Nanobody Substitutions Against a Helical Face of Tubulin-Folding Cofactor A

An arginine lay midway along the helical site considered here, with more basic residues to either side and an isoleucine and a threonine nearby. The target was tubulin-folding cofactor A-like isoform X1 from the grass Lolium, and the binder was a 120-residue nanobody, numbered sequentially along its chain. Every structure and binding outcome described here was computed, and none was measured.

Target sequence: MATLRSLKIKTSTCMRVARELRSYEEVVGREAAKTAVMKNRGADLDDLKQQQENVLAESRMMVPDCHKRLDAAVADLKATLAELMR

Starting nanobody: QVQLQESGGGLVQPGGSLRLSCAASGSIKGILDMGWYRQDPGKGRELVALILPDGDTDYAGSVKGRFTISRDNAKNTVYLEMSSLKPEDTAVYYCNADIVLRGGRVHNFWGQGTQVTVSS

Computed backbone of the complex, before any changes:
């Protein structure tokens, strides 16, 4: 049964997962910006490879999982809202 | 910067109890949601318990009646009182929180995890 309490919890869940995703995306963006600076300044291949591996590790592990969790949380919230609005 | 640090994990026999703690440190203006998640190796993290800023709580069905989440806002700390522990409660437990940073931005943080093992 959909309730206002359940809507509050699911809204909170959506916001929390969205913030989690944003936090990981900021890390990825920061490491990618470092890579671009290193490349423009002629950093050697080993340094560039290590920096790219840092960005890839975050992207492979956390960002896709957060996207999946956010999509599920949003779908669940929408279903709950639809029930309450009937 | 901002860090969440769990403690209180360990080995306990079935039917036993543990109290987990998670303290937030760093340049913090405030904390919104706080919660506990758990993870078996090779699986995703599952929500165990959630506590909102107003004190409202939510629990996974598998732990309801056995686990209690609470928070101490003065210490920026969340607790998980775990009782009647079962072998299926064995997992790494992670603290998670939405933290308001100085300047007003809200970021989500994870702790490093603490192992809970329930075994005879």
């Amino acid at each position: 049964m959909a309730t206002l309490r359940s809507l509050k919890i699911k809204t909170s869940t959506c916001m929390r997962v969205a913030r989690e995703l944003r936090s990981y995306e900021e890390v990825v963006g920061r490491e990618a910006a470092k890579t671009a600076v290193m490349k423009n300044r002629g950093a050697d291949l080993d340094d560039l490879k290590q920096q790219q591996e840092n960005v890839l590790a975050e992207s492979r592990m956390m960002v896709p999982d957060c996207h999946k969790r956010l999509d599920a949380a949003v779908a669940d919230l929408k279903a709950t809202l639809a029930e309450l609005m009937r | 910067q901002v860090q969440l640090q769990e403690s209180g994990g360990g080995l306990v026999q079935p039917g036993g109890s543990l109290r987990l703690s998670c303290a937030a440190s760093g340049s913090i203006k405030g904390i919104l949601d706080m919660g506990w998640y758990r993870q078996d190796p090779g699986k995703g993290r599952e929500l165990v318990a959630l506590i909102l800023p107003d004190g409202d709580t939510d629990y996974a069905g598998s732990v309801k009646g056995r686990f209690t989440i609470s928070r101490d806002n003065a210490k920026n700390t969340v607790y998980l009182e775990m009782s009647s522990l079962k072998p299926e409660d064995t997992a790494v437990y992670y603290c998670n929180a939405d933290i308001v940073l100085r300047g007003g931005r809200v970021h989500n943080f994870w702790g490093q995890g603490t192992q809970v093992t329930v075994s005879s």

Each step altered the best design so far, called the current lead, and was judged against it. The starting nanobody, which served as the first lead, could not be placed on the target with confidence.

The first step, D56F, gave lower predicted affinity than the current lead. It exchanged an acid in the binder's CDR2 loop for an aromatic ring. Neither design had a reliable pose, so no contact could explain the difference.

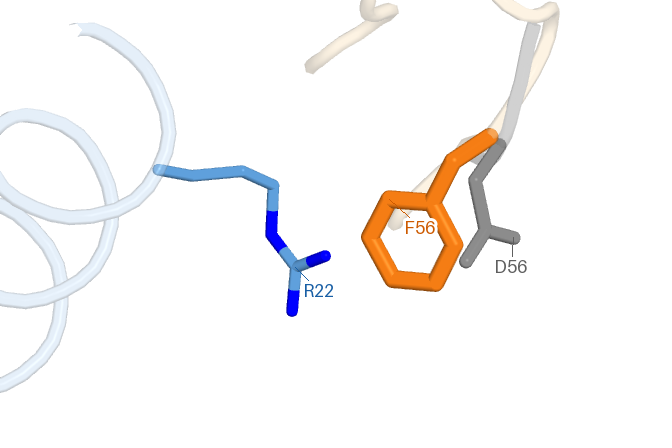
D56F near target Arg22, with the old binder laid onto the new pose; close-ups show old side chains in gray, new ones in orange and target residues in blue. Dashes in these pictures mark polar contacts in a single prediction; some don't hold up in repeat predictions, and the text doesn't count them.

With L50E, also in CDR2, the modelled interaction lost strength. A carboxylate might have been expected to suit so basic a site, but the placement remained uncertain and no salt bridge could be assigned.

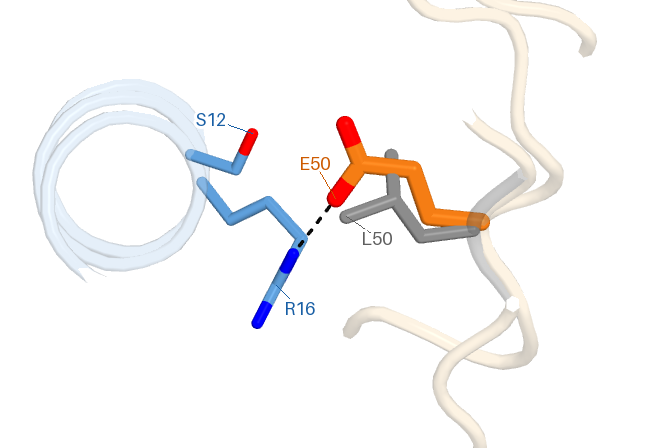
L50E with target Ser12 and Arg16, the old binder laid onto the new pose.

Following D54G, the target was predicted to be bound less well. Glycine removed a negative charge and probably made CDR2 more flexible, although without a dependable pose neither effect could be blamed.

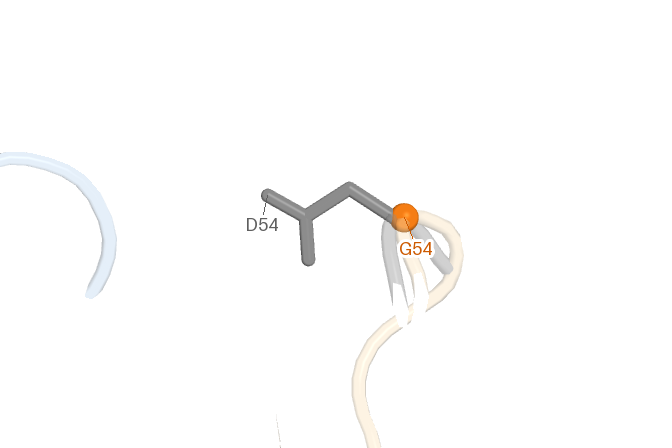
D54G, the old binder laid onto the new pose, with no target residue close enough to draw.

D56W produced weaker computed binding, again without a settled pose. Both aromatic replacements for binder Asp56 had now fared poorly, suggesting that its charge or small size mattered.

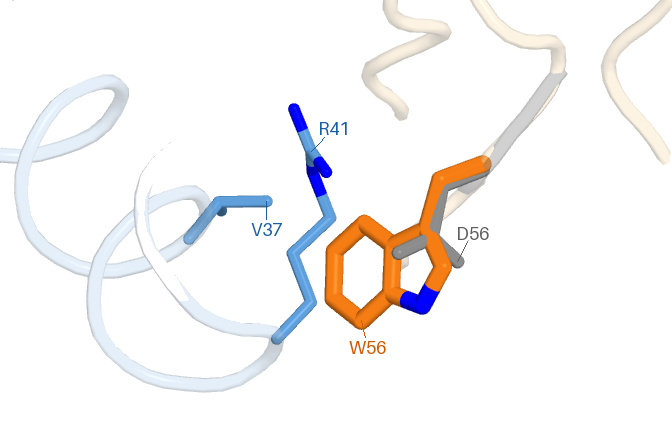
D56W with target Val37 and Arg41, the old binder laid onto the new pose.

The predicted outcome for L50W was a loss. Tryptophan kept this CDR2 position hydrophobic while adding considerable bulk, but the complex was too uncertain to show whether crowding was responsible.

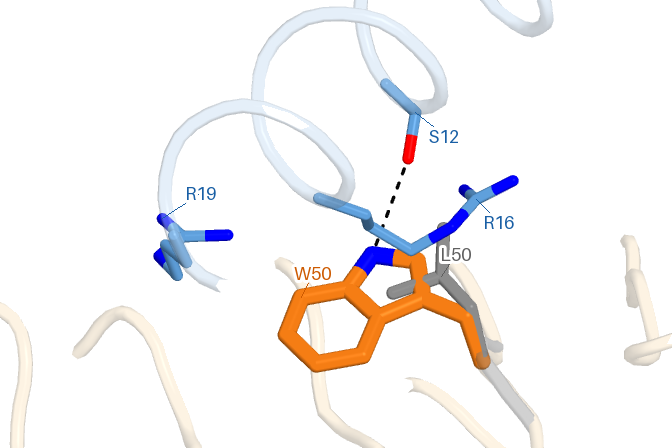
L50W with target Ser12, Arg16 and Arg19, the old binder laid onto the new pose.

Variant H107N had higher predicted affinity and became the current lead. A defined pose emerged, in which Asn107 of the binder's CDR3 formed a hydrogen bond with target Arg22. An amide oxygen is a good acceptor for arginine, though that single bond may not account for the whole change.

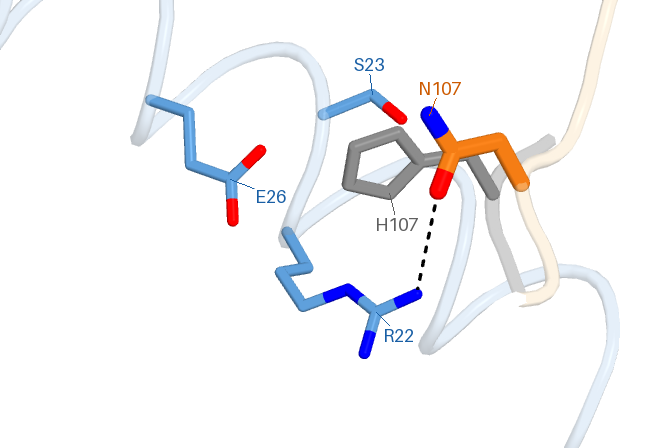
H107N with target Arg22, Ser23 and Glu26.

With D58Y, the modelled interaction lost a great deal of strength. Asp58, in CDR2, had rested against target Ile9, whereas the tyrosine variant had no reliable pose. This arrangement of the interface apparently could not accommodate the larger, uncharged ring.

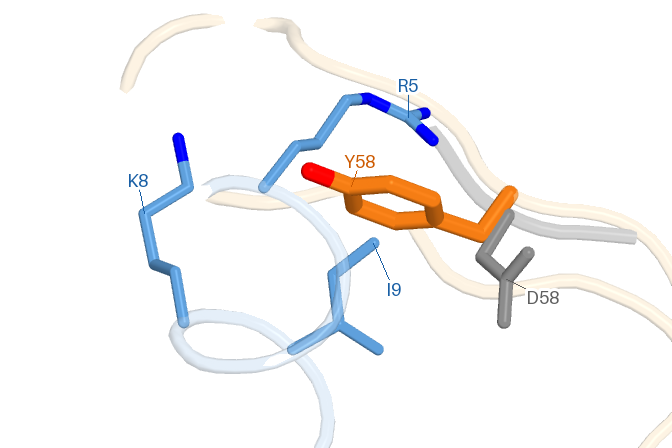
D58Y with target Arg5, Lys8 and Ile9, the variant laid onto the earlier pose.

After N96D, the target was expected to be bound less well. Asn96, at the base of CDR3, had only grazed target Arg16. Aspartate offered a complementary charge, yet the pose became uncertain, and the contacts did not reveal why.

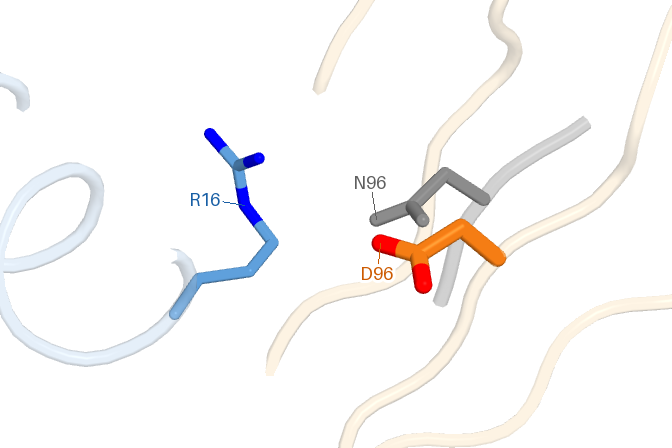
N96D with target Arg16.

The double substitution L50F/D58Y produced weaker predicted binding. Binder Leu50 had lain against target Arg16, and Asp58 against Ile9. With rings at both positions, the nanobody could no longer be placed confidently.

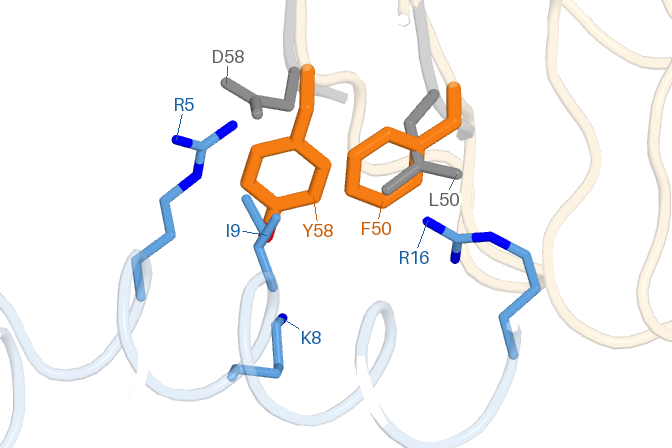
L50F/D58Y with target Arg5, Lys8, Ile9 and Arg16, the variant laid onto the earlier pose.

The computed outcome for D56E was a wash, and the current lead was retained. Both acids formed salt bridges with target Arg5 and Lys8, while the longer glutamate leaned on Arg5 instead of Lys8. Together with the aromatic variants, this suggested that negative charge mattered more here than exact length.

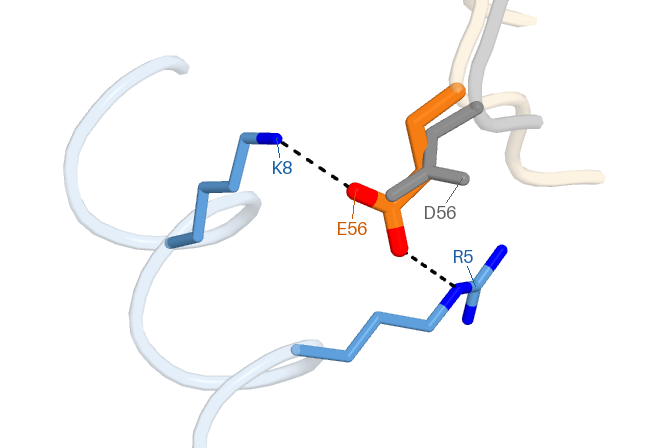
D56E with target Arg5 and Lys8.

Variant L32I/R105A had much lower predicted affinity and no dependable pose. Leu32, in CDR1, had made only glancing contact with target Arg19. Arg105, in CDR3, had formed a salt bridge with target Glu26 while sitting close to the like-charged Arg22. Alanine could keep neither interaction, but the effects of the two substitutions could not be separated.

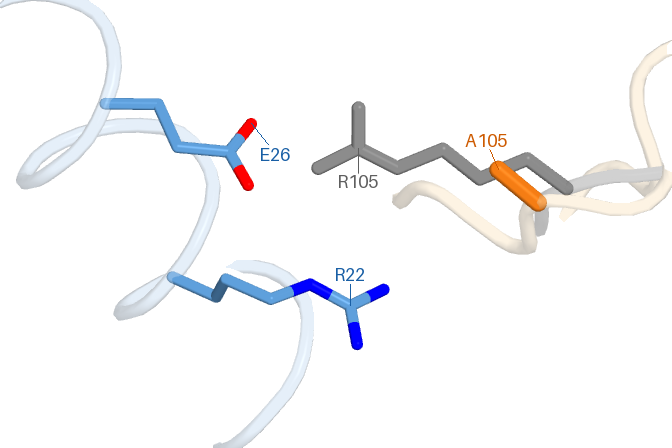
R105A with target Arg22 and Glu26.

With L52D/T57M, both in CDR2, the modelled interaction weakened sharply and the pose became unreliable. Binder Leu52 had packed against target Lys8, and the backbone of Thr57 had hydrogen-bonded to Arg5. Lysine has a hydrocarbon stem that leucine can cover better than aspartate, although methionine might equally have disturbed the loop.

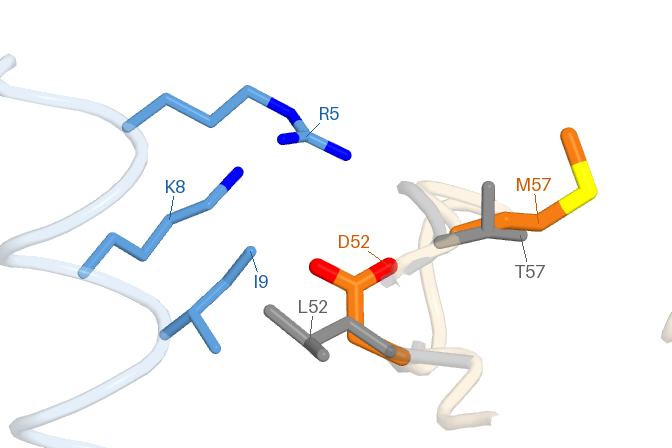
L52D/T57M with target Arg5, Lys8 and Ile9, the variant laid onto the earlier pose.

Following L32D/L50F, the target was predicted to be bound far better, and this variant became the current lead. Phe50 packed against target Arg16 as leucine had, perhaps offering a broader surface. Asp32 made no persistent contact, in place of leucine's brush with Arg19. Elsewhere, binder Asp56 gained packing against Arg5 and Trp110 gained a hydrogen bond to Tyr24, while Tyr37 lost its hydrogen bond to Arg16. This step alone could not divide the credit between the substitutions.

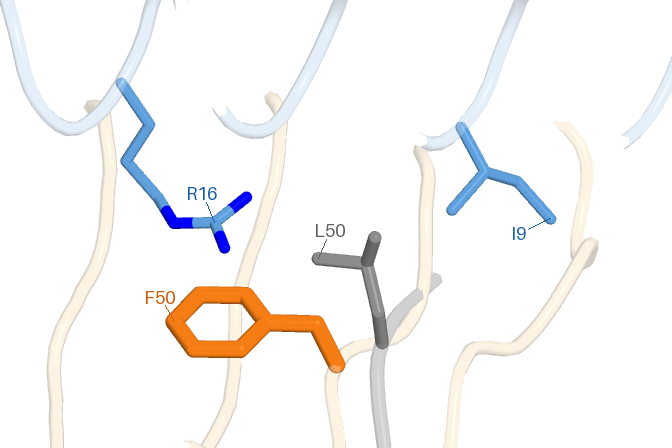
L50F with target Ile9 and Arg16.

R105H left predicted binding essentially unaltered and was not carried forward. Histidine made no steady contact, giving up both the salt bridge to target Glu26 and the proximity to Arg22. The lost attraction and the relieved repulsion may have roughly cancelled.

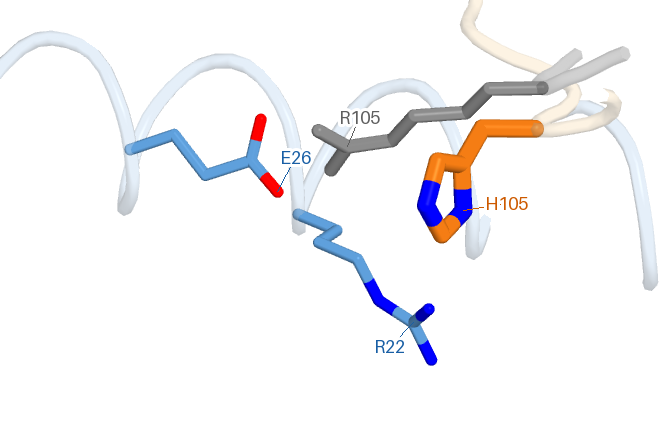
R105H with target Arg22 and Glu26.

The computed outcome for D58Y, now made on the lead carrying Asp32 and Phe50, was a gain, and the substitution was kept. The pose shifted, with Tyr58 lying against target Thr13 whereas aspartate had touched Ile9. Framework Tyr37 gained a hydrogen bond to the backbone of target Arg16 and packed against Arg19 and Glu20. These contacts apparently outweighed those that binder Asp54 and Asp56 lost with Lys8, including two salt bridges.

This variant differed from the earlier L50F/D58Y design only by L32D. Asp32 therefore mattered in this background, possibly through loop shape or long-range attraction to the basic site.

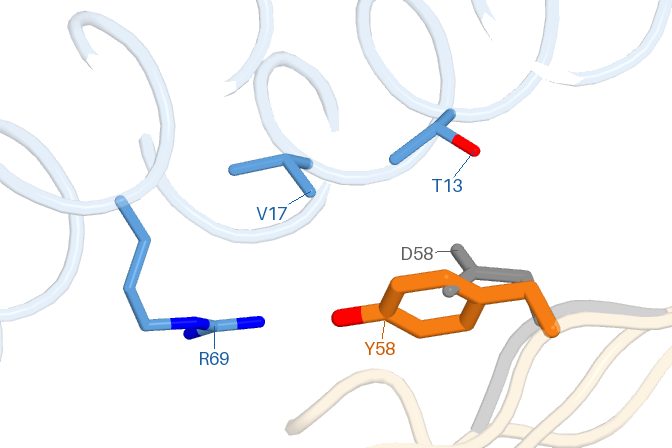
D58Y with target Thr13, Val17 and Arg69, the old binder laid onto the new pose.

Variant D33E had much lower predicted affinity. Asp33, in CDR1, had hydrogen-bonded to target Ser12 and formed a salt bridge with Arg16. Glutamate kept the charge, yet no reliable pose remained, implying that one extra methylene put the carboxylate out of register with these partners.

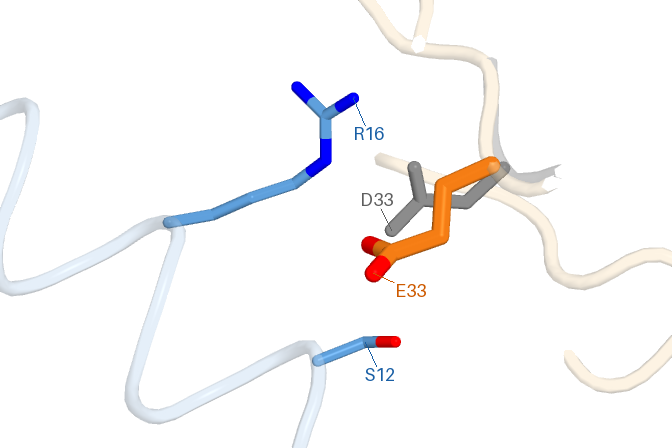
D33E with target Ser12 and Arg16, the variant laid onto the earlier pose.

With Y58R, the modelled interaction lost much of its strength. Tyrosine had packed against target Thr13; arginine hydrogen-bonded to it, touched Ile9 and formed a salt bridge with Asp76. The pose shifted, restoring the bridges from binder Asp54 and Asp56 to Lys8 and bringing Asp98 against Arg16. However, binder Tyr37 lost its contacts with Arg16, Arg19 and Glu20, which suggested that its seating was worth more than the added salt bridges.

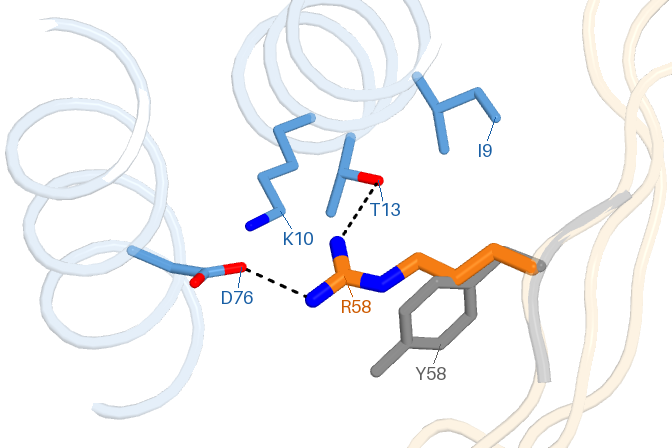
Y58R with target Ile9, Lys10, Thr13 and Asp76, the old binder laid onto the new pose.

The best design overall carried L32D/L50F/D58Y/H107N. It was predicted to bind far better than the starting nanobody, although its modelled interface was only moderately certain.

Final nanobody: QVQLQESGGGLVQPGGSLRLSCAASGSIKGIDDMGWYRQDPGKGRELVAFILPDGDTYYAGSVKGRFTISRDNAKNTVYLEMSSLKPEDTAVYYCNADIVLRGGRVNNFWGQGTQVTVSS

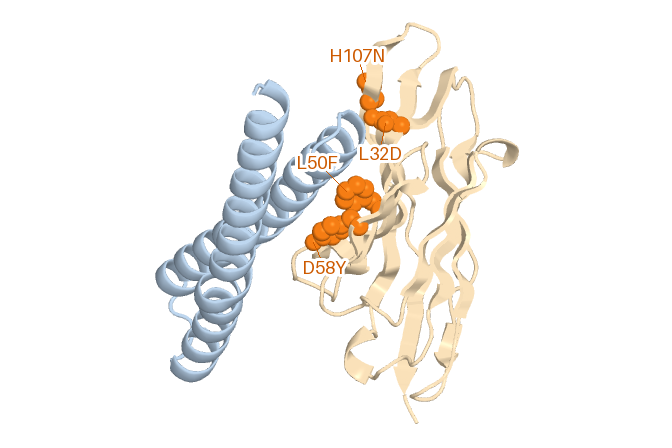
The final complex, with the target in pale blue, the binder in pale orange and side chains that differ from the start as orange spheres.

For this target, the predictions favored a binder that surrounded Arg16 with both polar and hydrophobic partners. A short acid at binder position 33 engaged Ser12 and Arg16, and a neutral amide at 96 added a hydrogen bond to Arg16. Phe50 covered Ile9, Ser12, Thr13 and Arg16, flanked by Leu52 against Lys8 and Ile9 and by Tyr58 against Thr13. Acids at 54 and 56 paired with Arg5.

Farther along the helix, framework Tyr37 and Leu47 met Arg16 and Glu20, while Tyr37, Asn108 and Trp110 lay against Arg19. Backbone hydrogen bonds from binder Gly42 and Arg45 reached Arg30 and Ser23. Asp32 and Asn107 were also favored, though neither had a steady contact in the final model.

The predictions disfavored glutamate at 33, aspartate at 96 and arginine at 58. Rings at 56, glycine at 54, and glutamate or tryptophan at 50 also fared poorly, but only in the uncertain starting background. Complementary charge alone was not enough on this basic face, and tyrosine at 58 was favored only once Asp32 and Phe50 were both in place.